Interviewer: The target is a bacterial YlxR domain-containing protein: MTPNHVPIRTCLGCGQRRPQGELMRITIKDGVPVADTHVRFQGRGAYLCPSRNCVTLLRKKRGRLAHALRSALPRDAEEGFLRRLTPVTGNEVED

The starting design is an 88-residue minibinder: NAREARKERQLARYMGMFWRLARRIERRIKRLGDPEKANEVEDLIDFTGVRLFDFVEKADPKVSDAELERRVRRRMRRFKRRVRRALQ

Structure prediction before any mutation:
Amino acid sequence: MTPNHVPIRTCLGCGQRRPQGELMRITIKDGVPVADTHVRFQGRGAYLCPSRNCVTLLRKKRGRLAHALRSALPRDAEEGFLRRLTPVTGNEVED
Amino acid sequence: NAREARKERQLARYMGMFWRLARRIERRIKRLGDPEKANEVEDLIDFTGVRLFDFVEKADPKVSDAELERRVRRRMRRFKRRVRRALQ
């Protein structure tokens, strides 16, 4: 990846394509889903608009996050993570 | 219920097929050493994966398993063509 390329990713909630920096990043760290918007952890990322609407849309699609991450993430763990998820990017989103 | 279980099996089958294909493509891109082409192909992989999941999830349950497989394979062929074009 070159330093001047901005990856384009697709929101799991609404399906819109956006520059990666405009989306929340989720990855798996030690078998646990974590918010990783600053891309601190290597591995496959899943992306979502930093909005309550898109979190809600993703929560309605059981297993969606696990499939996006290519992970055997249990459905209860997926649901618990998404329920706790705050819709922010690497730049904090003001209320 | 039986409809939910069938949909889960369909998603597991087709997303598994797609991610195995995507992993093979990613390994080939790393050997090429062309970061602009690698970035373009990764964007395409991400977009295609999201769209394929939605396509399978939203498929009419009255569509037979055989017909759905044909439709999925057509989408995967289009994806492969786009990858080939990006790598030219």

How does it sit?

Designer: All structures and outcomes here are computed predictions, not measurements. Two binder helices meet a positively charged surface. On helix 1, E8 and E26 form salt bridges with target R75 and R44, while M15 and W19 engage target H67. Helix 2 runs along target H5, I8, R9, T10 and R17, then reaches K61 and R64. Each step mutates the incumbent, the best design so far, and is judged against it.

Interviewer: What does D54Y do to complex formation?

Designer: It is predicted to be strongly disfavoured. D54, on helix 2, forms salt bridges with target K61 and R64, whereas tyrosine only grazes them. The likely cost is the loss of a negative charge that complements both side chains.

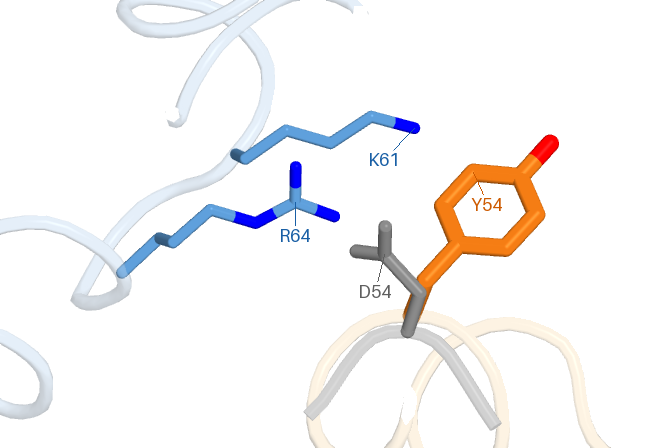
D54Y beside target K61 and R64, with the old side chain gray, the new one orange and target residues blue. Each close-up shows one of several predicted models, with close polar atoms joined by dashes; only those that persist from model to model count as bonds in the text.

Interviewer: Is L11P a downgrade from the incumbent?

Designer: Yes, a predicted downgrade. L11 only brushes target H67, and proline makes no lasting contact. Proline may distort helix 1 and shift the fit: binder D46 loses target R9 and T10, although V50 gains target L12 and E57 pairs with target K61.

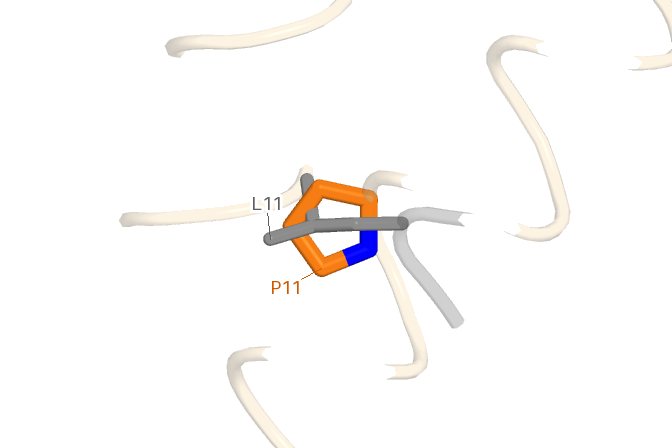
L11P, with the old binder laid onto the new pose and no target residue close enough to draw.

Interviewer: Give me a call on V50L: keep, cut or indifferent?

Designer: Cut; predicted binding is far worse. V50, on helix 2, rests against target T10 and has a backbone hydrogen bond to target R64. Leucine touches target L12 and R64 but loses that bond, and binder D46 lets go of target R9 and T10. The longer side chain may not fit without displacing its neighbours.

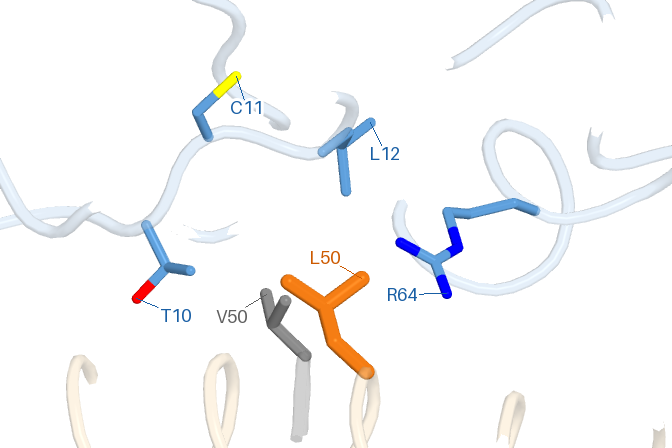
V50L among target T10, C11, L12 and R64.

Interviewer: How does E8L+E42S+D43Q+G49L alter the interaction?

Designer: The modelled interaction is about as good as before, so the incumbent stays. On helix 1, L8 loses the salt bridge to target R75. On helix 2, S42 skims target R9 as glutamate does. Q43 stays against target I8 but gives up the hydrogen bond to its backbone and the salt bridge to R9, while L49 gains contact with target A68. New packing may offset lost polar contacts, but this step cannot separate the mutations.

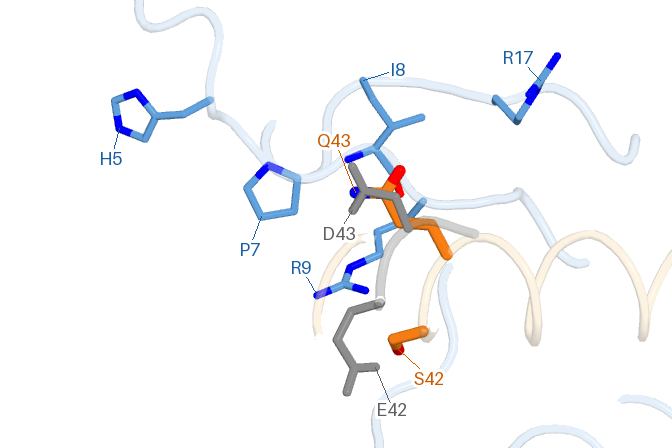
D43Q and E42S with target H5, P7, I8, R9 and R17.

Interviewer: What is the forecast for complex formation with D46N?

Designer: It is predicted to be disfavoured. D46, on helix 2, lies against target R9 and hydrogen-bonds to both the backbone and side chain of target T10. Asparagine keeps all but the side-chain bond, and elsewhere binder E8 loses target R75. With the shape so similar, the missing charge is a plausible cause.

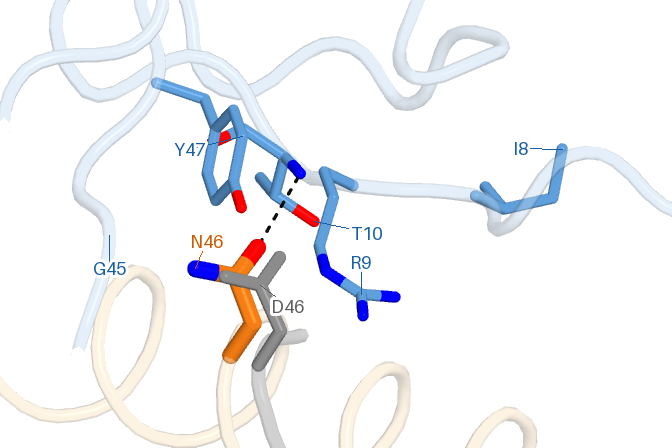
D46N with target I8, R9, T10, G45 and Y47.

Interviewer: Should D46G count as a downgrade?

Designer: Yes, and a large one in the prediction. Glycine scarcely reaches target T10 and makes neither hydrogen bond. New contacts elsewhere, including binder N39 with target P7, do not compensate. Glycine removes the contacts that asparagine preserves and may also loosen the helix, which could explain the greater loss.

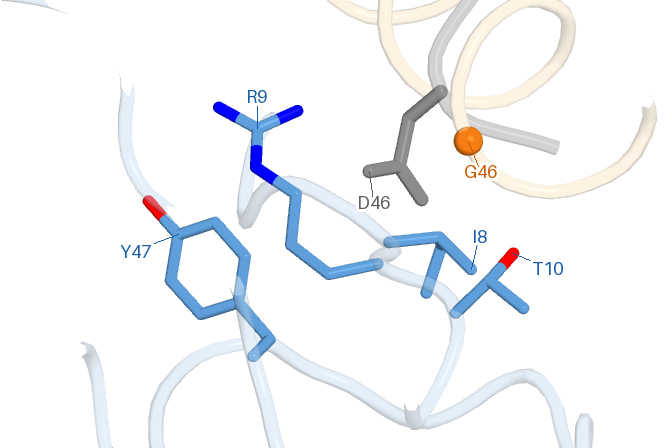
D46G with target I8, R9, T10 and Y47.

Interviewer: Keep, cut or indifferent on G16N?

Designer: Indifferent; expected binding is flat, and the mutation is not carried forward. Neither residue at this helix 1 position holds a contact with the target. Binder R23 comes near the like-charged target R70, with no evident net cost.

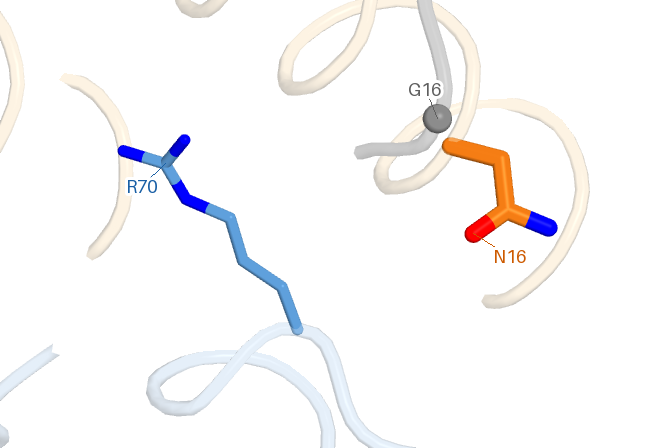
G16N with target R70.

Interviewer: What does A12Q do to the interaction?

Designer: It is predicted to leave it essentially unaltered, so A12 stays. Both side chains only brush target H67 from helix 1, and glutamine's extra length finds no new partner.

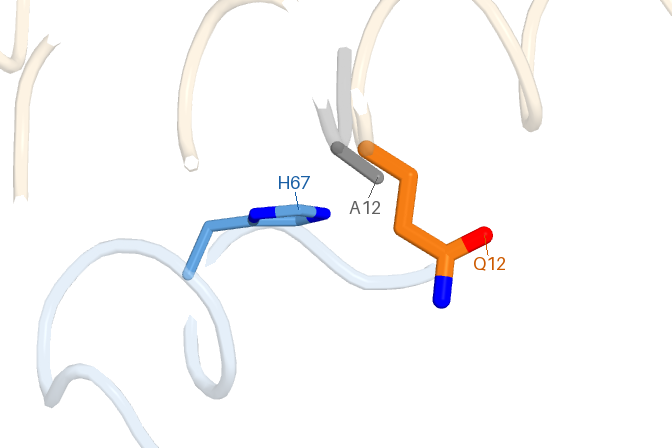
A12Q beside target H67.

Interviewer: Predict the effect of D54W on complex formation.

Designer: It is computed to be strongly disfavoured. Tryptophan lies against target C14, G15 and R64, but the salt bridges to K61 and R64 disappear. Together with the tyrosine result, this suggests that aromatic bulk cannot replace the charge pairing.

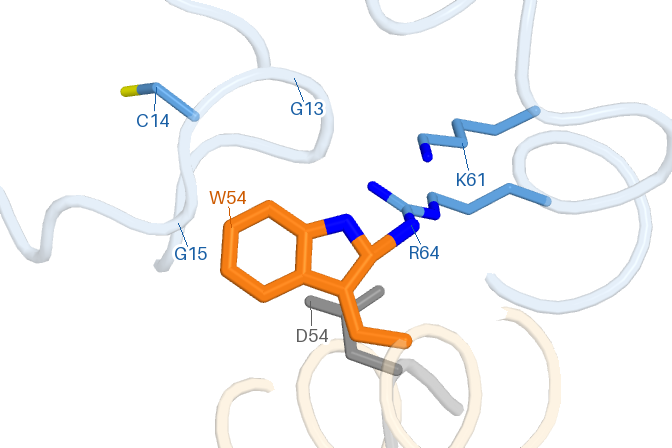
D54W with target G13, C14, G15, K61 and R64.

Interviewer: Would D43F be a downgrade?

Designer: Yes, it is modelled as one. Phenylalanine keeps contact with target I8 and adds R17, but loses aspartate's hydrogen bond to the I8 backbone and its salt bridge to target R9. A nonpolar ring seems a poorer match for this charged strand.

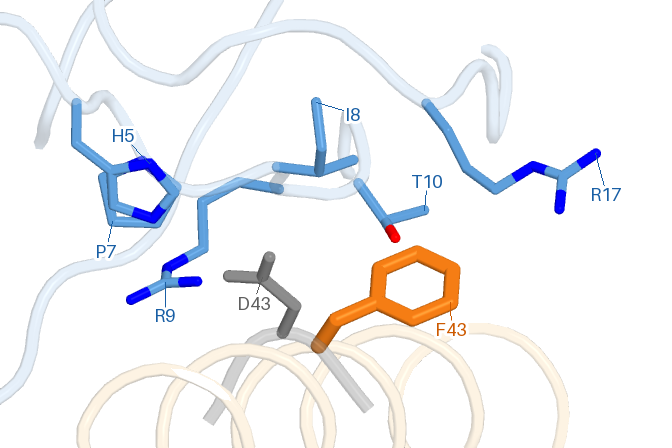
D43F with target H5, P7, I8, R9, T10 and R17.

Interviewer: What is your call on N39D?

Designer: Keep; predicted binding improves, and this becomes the incumbent. N39, on helix 2, simply leans on target H5. Aspartate hydrogen-bonds to that histidine and also touches P7 in the same target loop. A better hold on the loop probably helps, even though binder D46 loses its bond to the side chain of target T10.

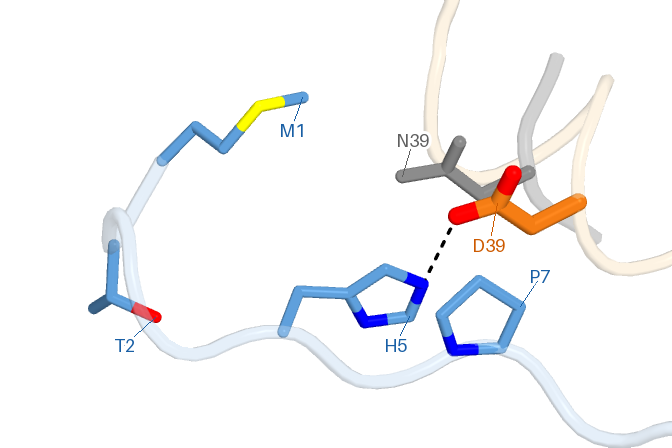
N39D with target M1, T2, H5 and P7.

Interviewer: With D39 in place, how does M15N change the interaction?

Designer: The predicted interaction is greatly diminished. Both residues touch target H67 from helix 1, so that contact alone does not explain it. Farther away, binder D46 loses target R9 and T10, and binder V50 loses its backbone bond to target R64. Methionine's longer, nonpolar side chain may help seat the whole binder.

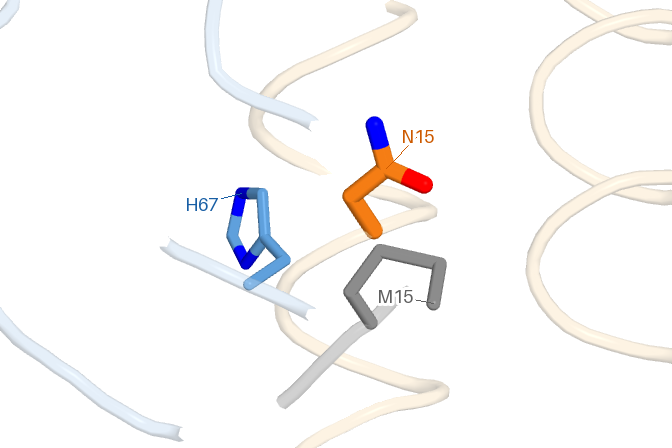
M15N beside target H67.

Interviewer: What happens to complex formation with A12D+W19Y+F47Y+F53Y?

Designer: It is predicted to be favoured, and all four join the incumbent. On helix 1, D12 hydrogen-bonds to target H67 and forms a salt bridge with R75, where alanine offers almost nothing. Y19 loses tryptophan's bond to the target H67 backbone, but stays against H67 and R70 and adds A68.

On helix 2, binder Y47 rests on target R17 as phenylalanine does. Y53 keeps target R64, exchanges G63 and H67 for K61, and hydrogen-bonds to the R62 backbone. The added charge and hydrogen bonds plausibly suit this basic surface, but no single mutation can take the credit. The gain comes despite binder D46 losing target R9 and T10.

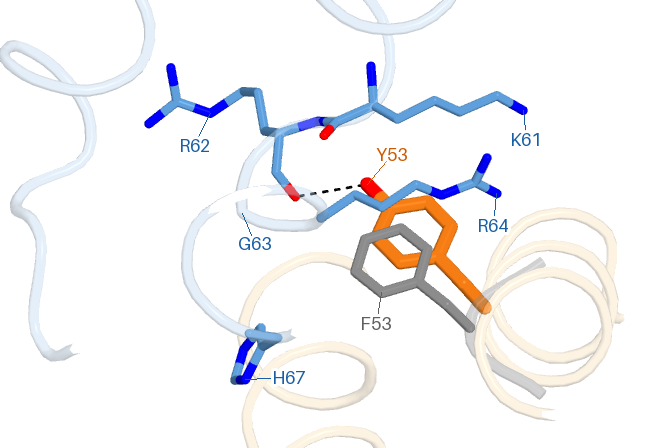
F53Y with target K61, R62, G63, R64 and H67.

Interviewer: Is D43E a downgrade from that incumbent?

Designer: Yes, by prediction it is. In this incumbent, D43 touches target I8 and forms a salt bridge with R17. Glutamate keeps both, and adds contact with target R9 and hydrogen bonds to T10. The contacts do not explain the loss, a reminder that more of them need not mean a better design.

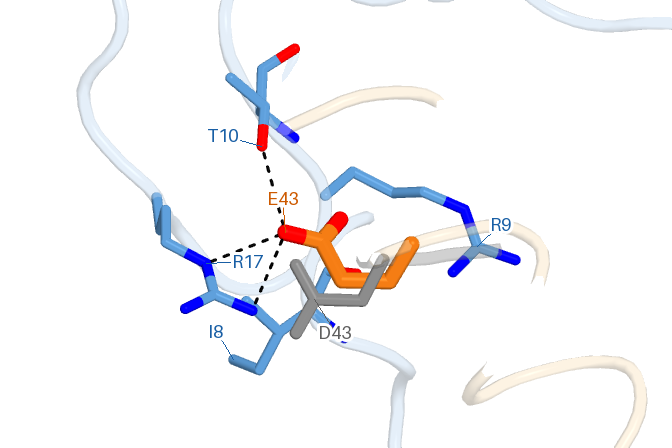
D43E with target I8, R9, T10 and R17.

Interviewer: And R23S: keep, cut or indifferent?

Designer: Keep; computed binding improves, and S23 enters the incumbent. R23, on helix 1, lies against target R70, putting positive charges together. Serine hydrogen-bonds to R70 instead, probably relieving repulsion too. Elsewhere, binder D39 settles against target H5, and binder Y47 gains a backbone hydrogen bond to target T10.

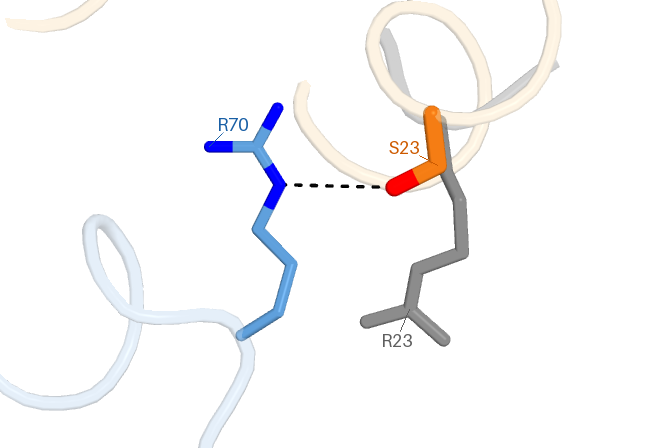
R23S beside target R70.

Interviewer: How does D54W alter the interaction in this background?

Designer: The modelled interaction is sharply diminished. Tryptophan again trades the salt bridges to target K61 and R64 for contact with C14 and G15. Binder Y47, V50 and Y53 also lose their hydrogen bonds to target T10, R64 and R62, respectively. The gains elsewhere do not appear to make D54 dispensable.

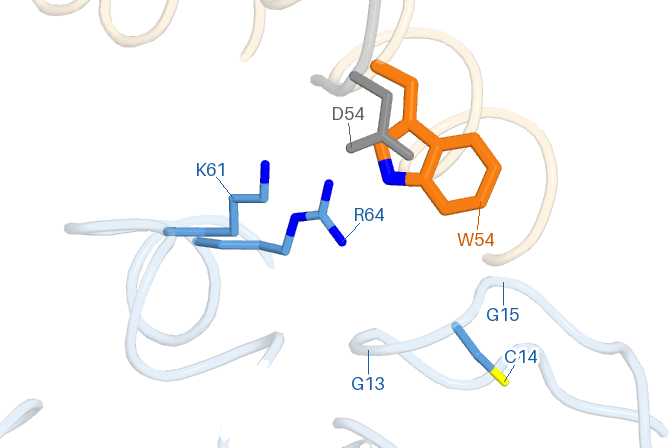
D54W with target G13, C14, G15, K61 and R64.

Interviewer: What do you expect of complex formation with D43W?

Designer: It is predicted to be strongly disfavoured. Tryptophan touches target R17 but loses the salt bridge to it and the contact with I8. Binder Y47 also loses target T10 and R17. The large ring may crowd out this neighbour, which sits one helical turn away.

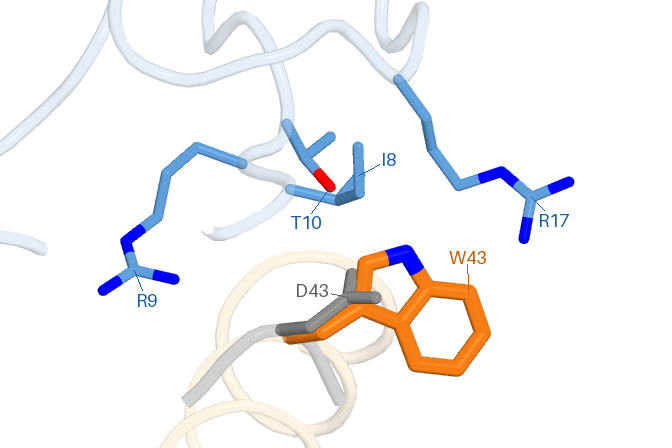
D43W with target I8, R9, T10 and R17.

Interviewer: Which design is best overall?

Designer: The one carrying A12D+W19Y+R23S+N39D+F47Y+F53Y. It is predicted to be far better than the start, with a confidently modelled interface.

Its sequence is: NAREARKERQLDRYMGMFYRLASRIERRIKRLGDPEKADEVEDLIDYTGVRLYDFVEKADPKVSDAELERRVRRRMRRFKRRVRRALQ

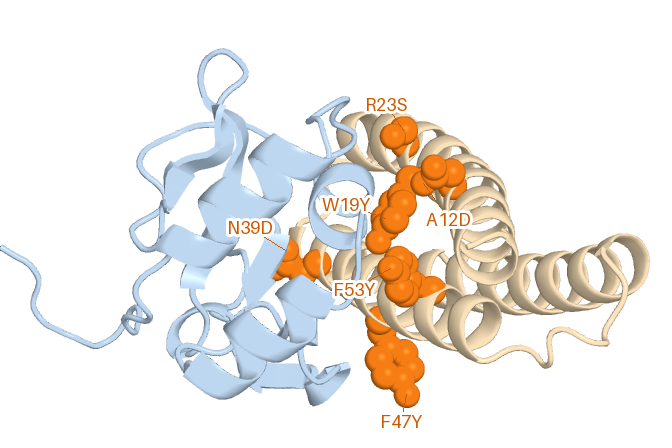
The whole final complex, with the target pale blue, the binder pale orange and side chains that differ from the start as orange spheres.

Interviewer: So what does this target want from a binder?

Designer: The predictions favour acidic side chains facing its arginines, lysines and histidines. On helix 2, the clearest case is D54 against target K61 and R64. They also favour D39 at target H5, P7 and R9, and D43 at target I8 and R17. Compact V50 fits against target T10 and L12, flanked by binder Y47 on target R17 and binder Y53 along target K61, R62 and R64.

On helix 1, they favour nonpolar M15 against target H67 and small, polar S23 at target R70. Binder E8, D12 and E26 supply salt bridges, and Y19 covers target H67, A68 and R70, though D12 and the tyrosines are supported only as a group.

They argue against aromatics at binder positions 43 and 54, even modest lengthening as in D43E or V50L, proline at 11, asparagine at 15, and an arginine facing target R70. Aspartate at 46 is preferred to asparagine or glycine in the starting design, although it has no steady target contact in the final one.